A leucine on an exposed strand of CbiX, the cobalamin biosynthesis protein from Nitrospirales, offered its backbone for hydrogen bonding in the middle of the site this nanobody was modelled against. A proline-containing loop followed the strand, and helices lay alongside. All structures and changes in binding described here came from computation, and none should be taken as a laboratory result.

Target (possibly one domain of the protein): MKALVMIAHGSRREEANAEFIALVGQVKTAVGSKCDFVEHCFLEIASPSLAEAIEHMIENGATYISIFPYFLNSGNHVLRDLPEIADRLTRQYPDCTITLLPYFGTFKGIAELISRHIPGNT

Starting nanobody: QVQLVESGGGLVQAGDSLTLSCAASGRTDSIKTVGWFRQHPGKEREFVASIYWDVGQAYYADSVKGRFTISRDDVKNMVYLQMNSLKPEDTAVYYCAASDNYVAYRKPELYDYWGQGTQVTVSS

Co-folded model of the target and the binder:
Amino acid sequence: MKALVMIAHGSRREEANAEFIALVGQVKTAVGSKCDFVEHCFLEIASPSLAEAIEHMIENGATYISIFPYFLNSGNHVLRDLPEIADRLTRQYPDCTITLLPYFGTFKGIAELISRHIPGNT
Amino acid sequence: QVQLVESGGGLVQAGDSLTLSCAASGRTDSIKTVGWFRQHPGKEREFVASIYWDVGQAYYADSVKGRFTISRDDVKNMVYLQMNSLKPEDTAVYYCAASDNYVAYRKPELYDYWGQGTQVTVSS
């Protein structure tokens, strides 16, 4: 079975975490049958962690997991921390395919999406 | 399927720069990741750098970070490794590799296609 896990940094501000969780719910609807599971997790501060989320999905039968980094910029989390965690989990669960998707800030269409929300001339 | 051909290796002095090229041909529209590995005499292949083909997101081994830059030209189906401030420890056979998956990992077994390698020798 195929799974998507979306990861954000995590915040002490619970409203920010709730906004992200709501977005993950919307993504679950949008991906439809492409994924059997769509879960959220956090790198720090909030639960679940990436490892906890992946272990849960594997226990429920996931054999292919895509990790989506919900980050706008490539800092140490994107360039170092996430690849290191993904590499460790791949060694720990060799019967599961774990992939690390490009981070959100690299997605084509972000500039156009921003442009569509700029008010035009009256 | 996919063919990879490296070029640009050679003999250089410590502190010099060198650019390796990898030409990709065949069914290249399935490629998600292209990477460079190197093999020192008597050692296993080690990860150097990788780039996600469609978005340009790159990863580097700690030993080369800040000195090496991976880039791509999707018009020419080329991947480049710019190697600056070369050291004798960089002496190795350099391999281009590609995967149909987004893999940032340091494991060569996650790569589906391999080139034949190009020798880089850095003299002190």
């Amino acid at each position: 079975m195929k799974a998507l896990v979306m990861i954000a940094h995590g915040s002490r501000r619970e409203e920010a975490n709730a906004e992200f969780i709501a977005l993950v719910g919307q993504v679950k609807t949008a991906v439809g049958s492409k994924c059997d599971f769509v879960e959220h997790c956090f790198l720090e501060i909030a639960s679940p962690s990436l490892a906890e989320a992946i272990e849960h999905m594997i226990e429920n039968g996931a054999t292919y997991i895509s990790i989506f980094p919900y980050f706008l910029n490539s800092g140490n989390h994107v360039l170092r921390d996430l690849p290191e965690i993904a590499d460790r989990l791949t060694r720990q669960y060799p019967d599961c395919t774990i992939t690390l998707l490009p981070y959100f800030g690299t997605f084509k269409g972000i500039a156009e999406l921003i442009s569509r929300h700029i008010p035009g001339n009256t | 399927q996919v063919q990879l051909v490296e070029s640009g290796g050679g003999l250089v002095q410590a502190g010099d720069s060198l650019t390796l090229s990898c030409a990709a041909s065949g069914r290249t529209d399935s490629i998600k990741t292209v990477g460079w590995f190197r093999q020192h005499p008597g050692k296993e292949r080690e990860f150097v750098a990788s780039i996600y083909w469609d978005v340009g997101q790159a990863y580097y081994a700690d030993s080369v970070k800040g000195r090496f830059t991976i880039s791509r030209d999707d018009v020419k189906n080329m991947v480049y490794l710019q190697m600056n401030s070369l050291k004798p420890e960089d002496t190795a056979v350099y391999y281009c590799a590609a995967s149909d998956n987004y893999v940032a990992y340091r494991k060569p077994e996650l790569y589906d296609y391999w080139g034949q390698g190009t020798q880089v020798t850095v003299s002190s």

Numbering runs sequentially along each chain, without an antibody scheme. That leucine was target L100, and the nanobody's Y52 and Y102 both hydrogen-bonded to its backbone. Each round mutated the baseline, meaning the best design so far. All mutations were in the nanobody.

Round 1 tried D54S/V55I in CDR2, and predicted affinity was much lower. D54 had only grazed target K108, while V55 had rested against target P102 and T106. The variant had no reliable pose. A lost negative charge or crowding by the larger isoleucine could have been responsible.

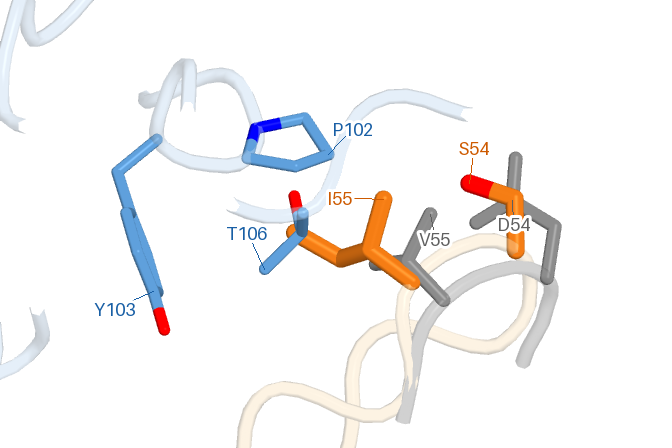
V55I/D54S overlaid on the earlier pose near target P102, Y103 and T106, with old side chains gray, new ones orange and target residues blue. Only one of the repeated predictions is pictured each time, with dashes for its possible hydrogen bonds; the text counts only contacts that most of the models share.

In round 2, Y52A/Y59I/Y102W was predicted to bind far worse. Besides bonding to target L100, Y52 and Y102 had both leaned on target P102, and Y59 had covered target L79 and P83. Tyrosine rings stack well on proline, but with all three changed and no trustworthy pose, none could be singled out.

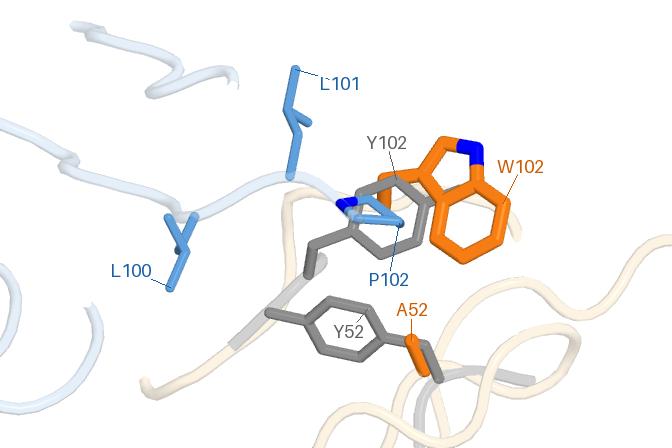
Y102W/Y52A beside target L100, L101 and P102.

The predicted effect of V55R/K107T in round 3 was negative. Arginine put a long, charged chain where valine had fitted against target P102 and T106, and threonine shortened a CDR3 lysine that had lain along target R91. The new contacts were uncertain, and so was each mutation's share.

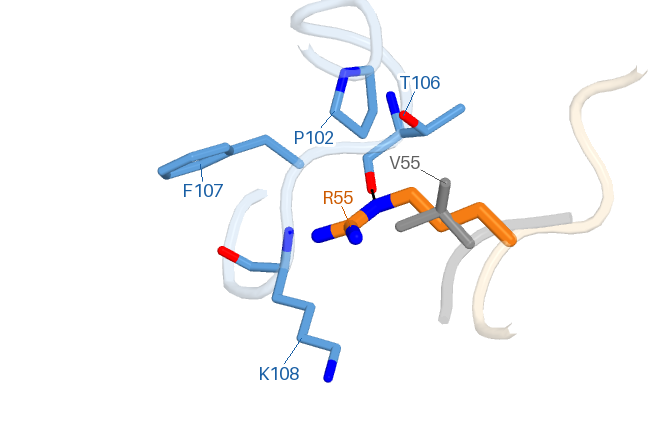
V55R near target P102, T106, F107 and K108.

Round 4 made L110V alone, which was expected to be a weaker binder. This CDR3 leucine had no consistent contact with the target and the variant could not be placed reliably, so the contacts offered no explanation.

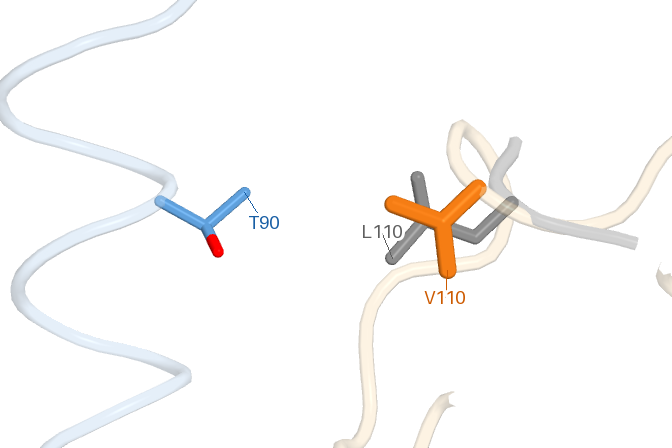
L110V near target T90.

Y105E, in round 5, was predicted to be very harmful. This CDR3 tyrosine had lain against target A86, D87 and I98 and hydrogen-bonded to the I98 backbone. No convincing pose emerged, but glutamate removed the ring and probably brought a negative charge close to target D87.

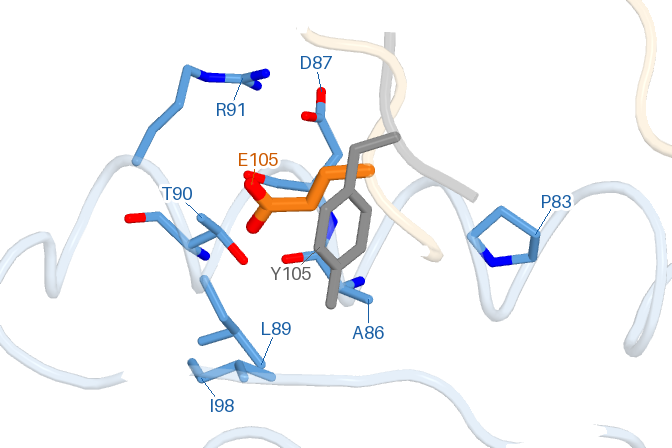
Y105E overlaid on the earlier pose near target A86, D87, T90 and I98.

Round 6 combined Y52L/V55I/Y105F, and predicted affinity fell sharply, leaving the binding mode unclear. Leucine and phenylalanine lack the hydroxyl that tyrosine can offer to the backbone of target L100 or I98. Losing those bonds was a plausible cause, though V55I could also have contributed.

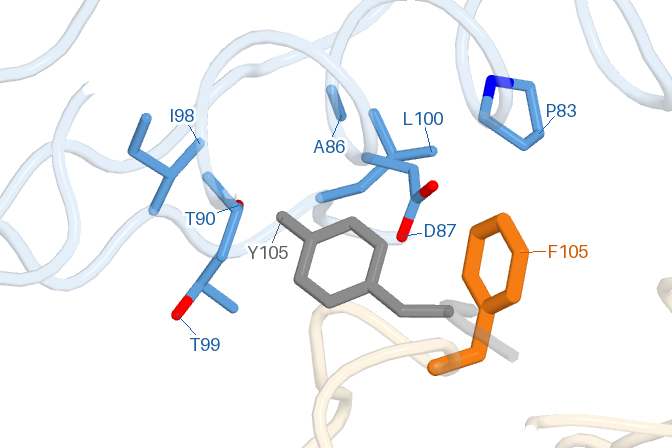
Y105F among target A86, D87, I98 and L100.

With A58P in round 7, the nanobody was predicted to bind worse. A58 had made only a glancing contact with target L79, and the variant's placement was uncertain. Proline removes a backbone NH and restricts the chain, so it may have distorted the stretch carrying Q57 and Y59.

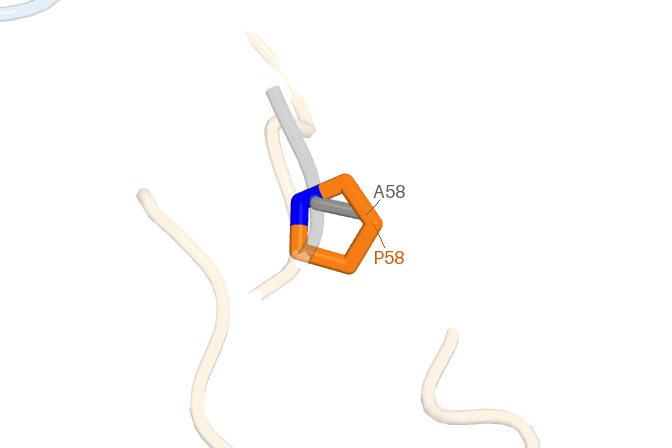
A58P, with no target residue near enough to be drawn.

For round 8, D54N/Y59I/N101D, the predicted effect was negative. It removed the charge near target K108, took the ring off target L79 and P83, and made an acid of the CDR3 asparagine that had hydrogen-bonded to target Y64. Without a dependable pose, these effects could not be separated.

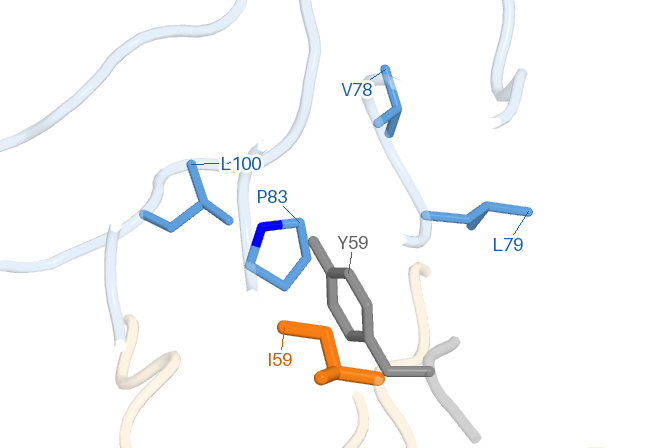
Y59I near target V78, L79, P83 and L100.

Round 9 tested N101F by itself, and predicted affinity was lower. The pose was again unresolved. Phenylalanine is bulkier and cannot reproduce the amide's hydrogen bond to target Y64, which suggested a preference for a small, neutral, polar side chain.

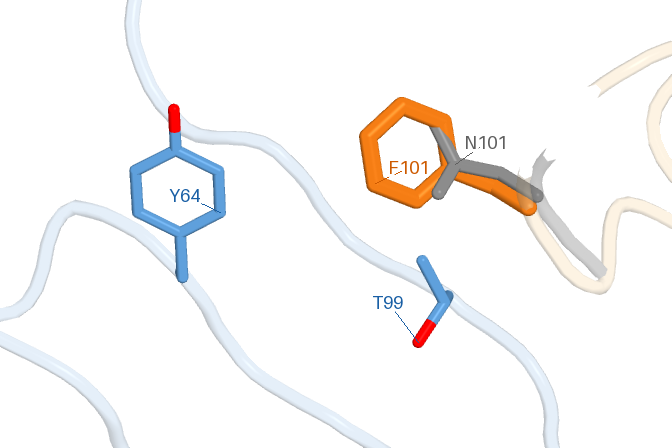
N101F beside target Y64 and T99.

Round 10 brought Q57V/K107T/E109S, which was expected to be a stronger binder and became the baseline. V57 gave up glutamine's hydrogen bond to the backbone of target Y103 but stayed packed against that residue. Position 107 shifted from target R91 to T90, and position 109 had no lasting contact before or after. Removing a lysine from beside an arginine may have eased repulsion, but K107T had also been in the losing round 3, and no mutation was isolated.

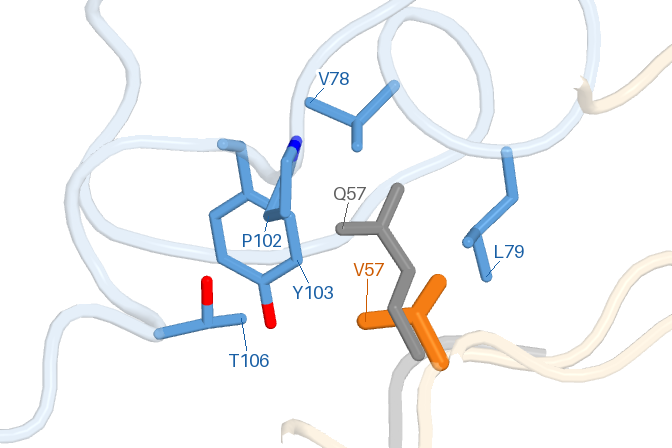
Q57V near target L79, P102, Y103 and T106.

In round 11, Y52L/V55Q was predicted to bind much worse and had no credible pose. Leucine could not supply the tyrosine's bond to target L100, and glutamine replaced a compact nonpolar group against target P102 with a flexible polar one. Either could have loosened CDR2's hold.

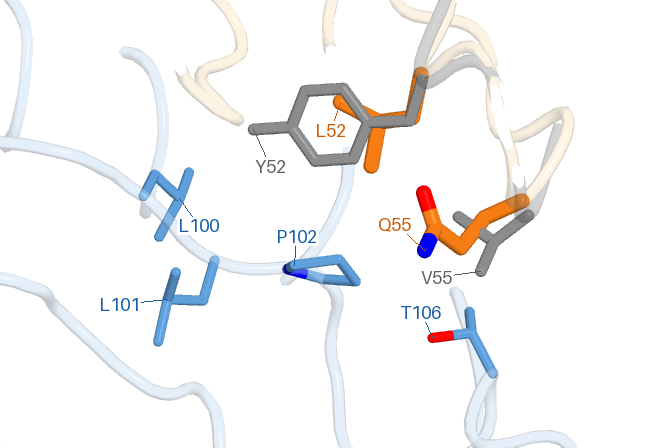
V55Q/Y52L beside target L100, L101, P102 and T106.

The predicted effect of N101Y/Y102E/L110Y in round 12 was strongly negative. The amide bonded to target Y64 became a ring, the ring on target L101 and P102 became an acid, and a leucine that now brushed target I98 grew larger. The pose was indeterminate, though a charge seemed ill suited to that nonpolar loop surface.

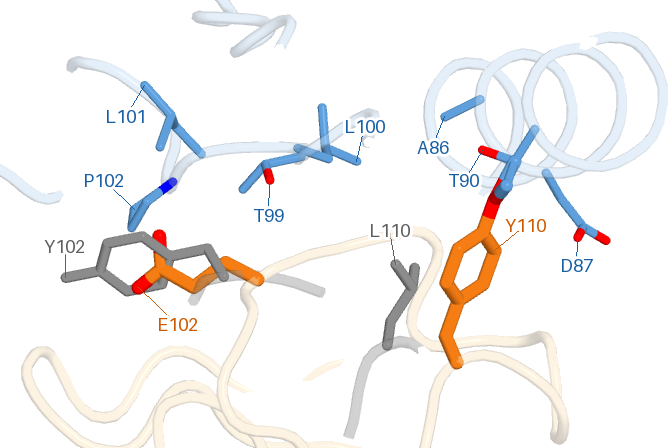
Y102E/L110Y near target T90, L100, L101 and P102.

Round 13, Y52D/Y59L/Y102W, was expected to be a far weaker binder and could not be positioned with confidence. It changed the same tyrosines as round 2. Aspartate was probably too short to reach target L100, leucine offered target L79 and P83 no flat face, and tryptophan may have been oversized, but these remained inseparable guesses.

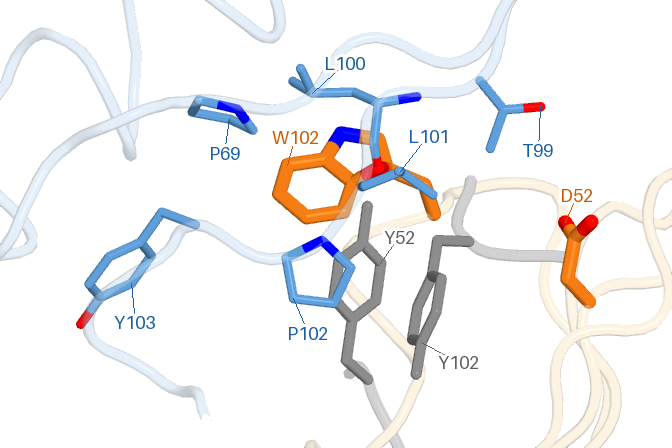
Y102W/Y52D near target L100, L101, P102 and Y103.

Round 14 isolated Y102V, which was predicted to be severely harmful. Y102 had bonded to target L100 backbone to backbone, something valine could in principle also do. The likelier loss was therefore the ring's packing on target L101 and P102, although no firm pose was available to confirm it.

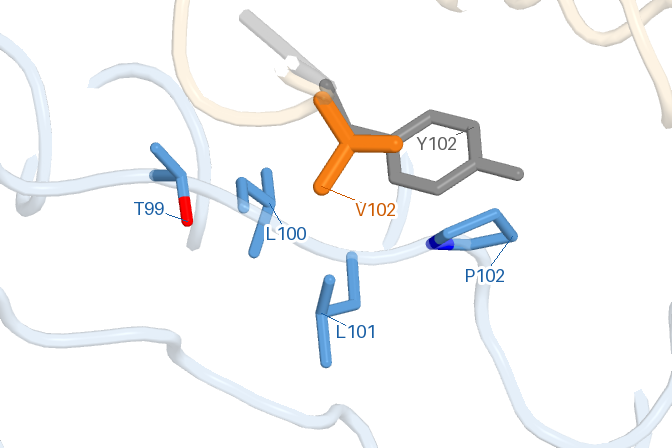
Y102V overlaid on the earlier pose near target T99, L100, L101 and P102.

With Y52V/V55I in round 15, predicted affinity was far lower and the pose was unsettled. Valine lacked the reach and hydroxyl that Y52 had presented to target L100, and isoleucine again added bulk at target P102 and T106. Every replacement of Y52 had accompanied a large predicted loss, though always alongside other mutations.

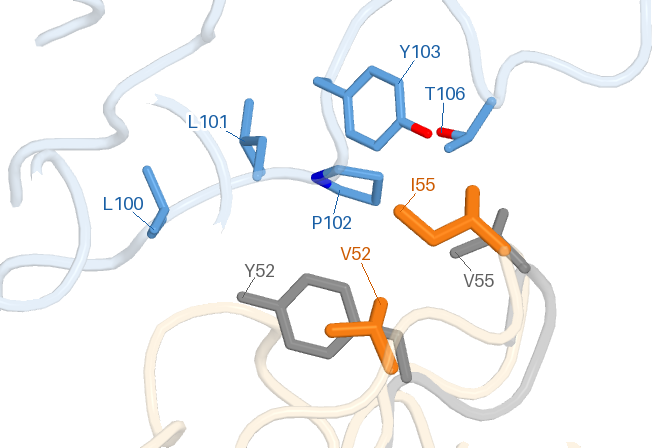
V55I/Y52V overlaid on the earlier pose near target L100, P102 and T106.

Round 16 changed CDR3 with A104P/R106K, which was predicted to bind much better and was adopted as the baseline. A104 had made no stable contact, whereas P104 sat against target L100. Y105 also gained packing on that leucine and a hydrogen bond to its backbone. K106, like the arginine before it, just skimmed target D87. The contacts suggested that proline added nonpolar surface and steadied the loop, but it was not tested without R106K.

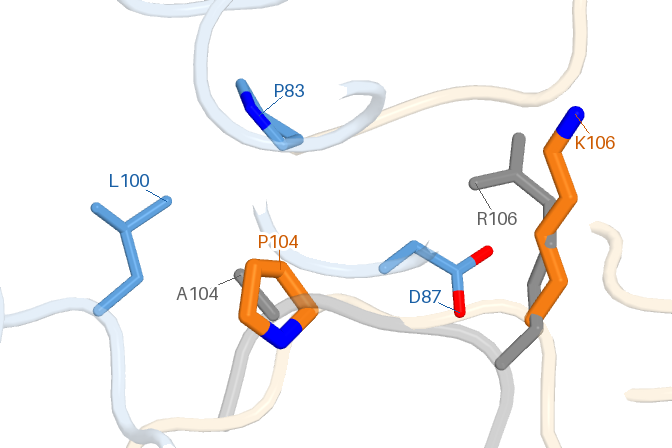
A104P/R106K beside target P83, D87 and L100.

In round 17, Y105Q was predicted to be harmful. Glutamine kept the packing on target A86 and D87 and the bond to the I98 backbone, and added a hydrogen bond to target T90. However, it lost both the packing and the bond to target L100. The new polar contact apparently could not make up for what the tyrosine had provided.

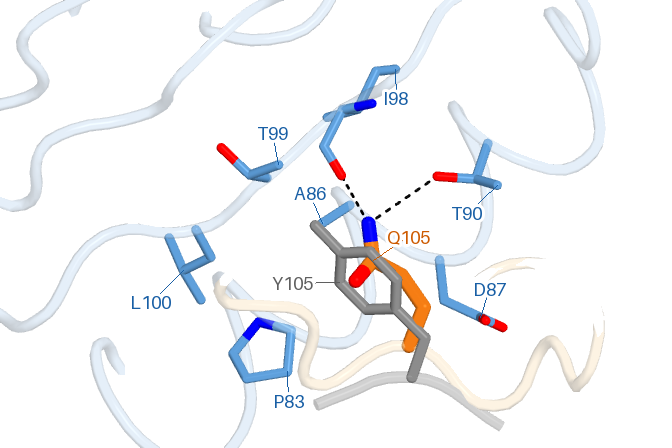
Y105Q among target A86, D87, T90, I98 and L100.

Round 18 returned to L110V, and predicted affinity was higher, so the mutation was kept. In this baseline L110 had pressed against target T90. Valine touched it only lightly, while T107 gained packing on target R91, so the smaller side chain may have let CDR3 settle against that helix. The opposite result in round 4 showed that the predicted effect depended on the surrounding sequence.

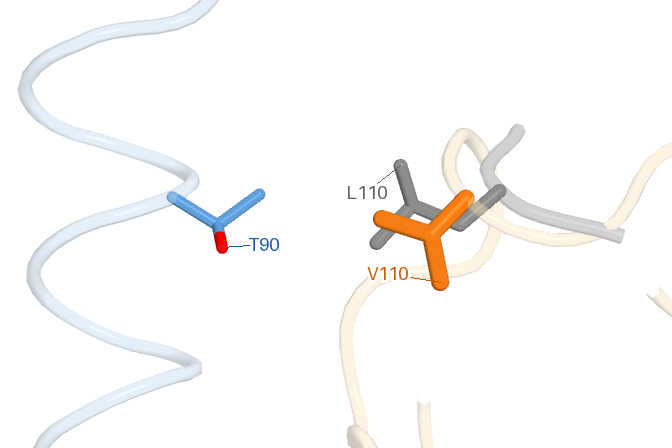
L110V next to target T90.

The best design overall carried Q57V/A104P/R106K/K107T/E109S/L110V. It was expected to be a far stronger binder than the starting nanobody, and its interface was modelled with confidence.

Final nanobody: QVQLVESGGGLVQAGDSLTLSCAASGRTDSIKTVGWFRQHPGKEREFVASIYWDVGVAYYADSVKGRFTISRDDVKNMVYLQMNSLKPEDTAVYYCAASDNYVPYKTPSVYDYWGQGTQVTVSS

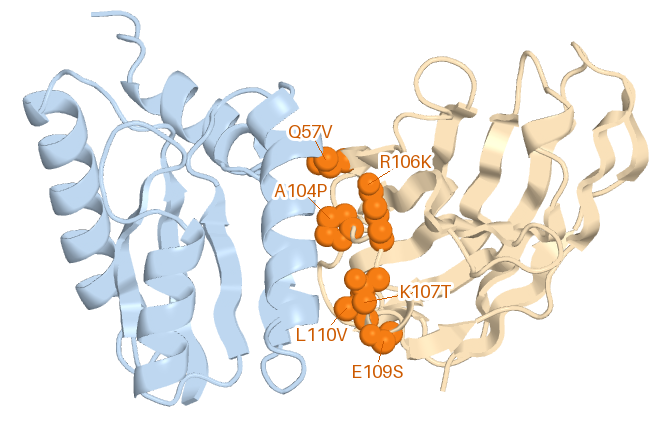
The final complex, with the target pale blue, the nanobody pale orange and side chains that differ from the start as orange spheres.

The predictions favored a binder built around target L100 and P102. Tyrosine was preferred at nanobody position 102, covering target L101 and P102, and at 105, bridging the helix at target A86 and D87 to the backbone of I98 and L100. A small, neutral amide at 101 suited target Y64. Y52, V55 and Y59 also seemed worth keeping for their fit to the target's loop and neighboring helices, although that evidence came only from combined mutations.

The predicted gains came with compact side chains around this core: valine at 57 against target Y103, proline at 104 on target L100, threonine at 107 hydrogen-bonding to target D87 and R91 in the final model, and valine at 110 once the other changes were present. The predictions argued against stripping the rings from 102 or 105, an acid at 105, bulk at 101 and proline at 58. The nanobody's framework D62 remained near the like-charged target E84, a possible repulsion that no round tested.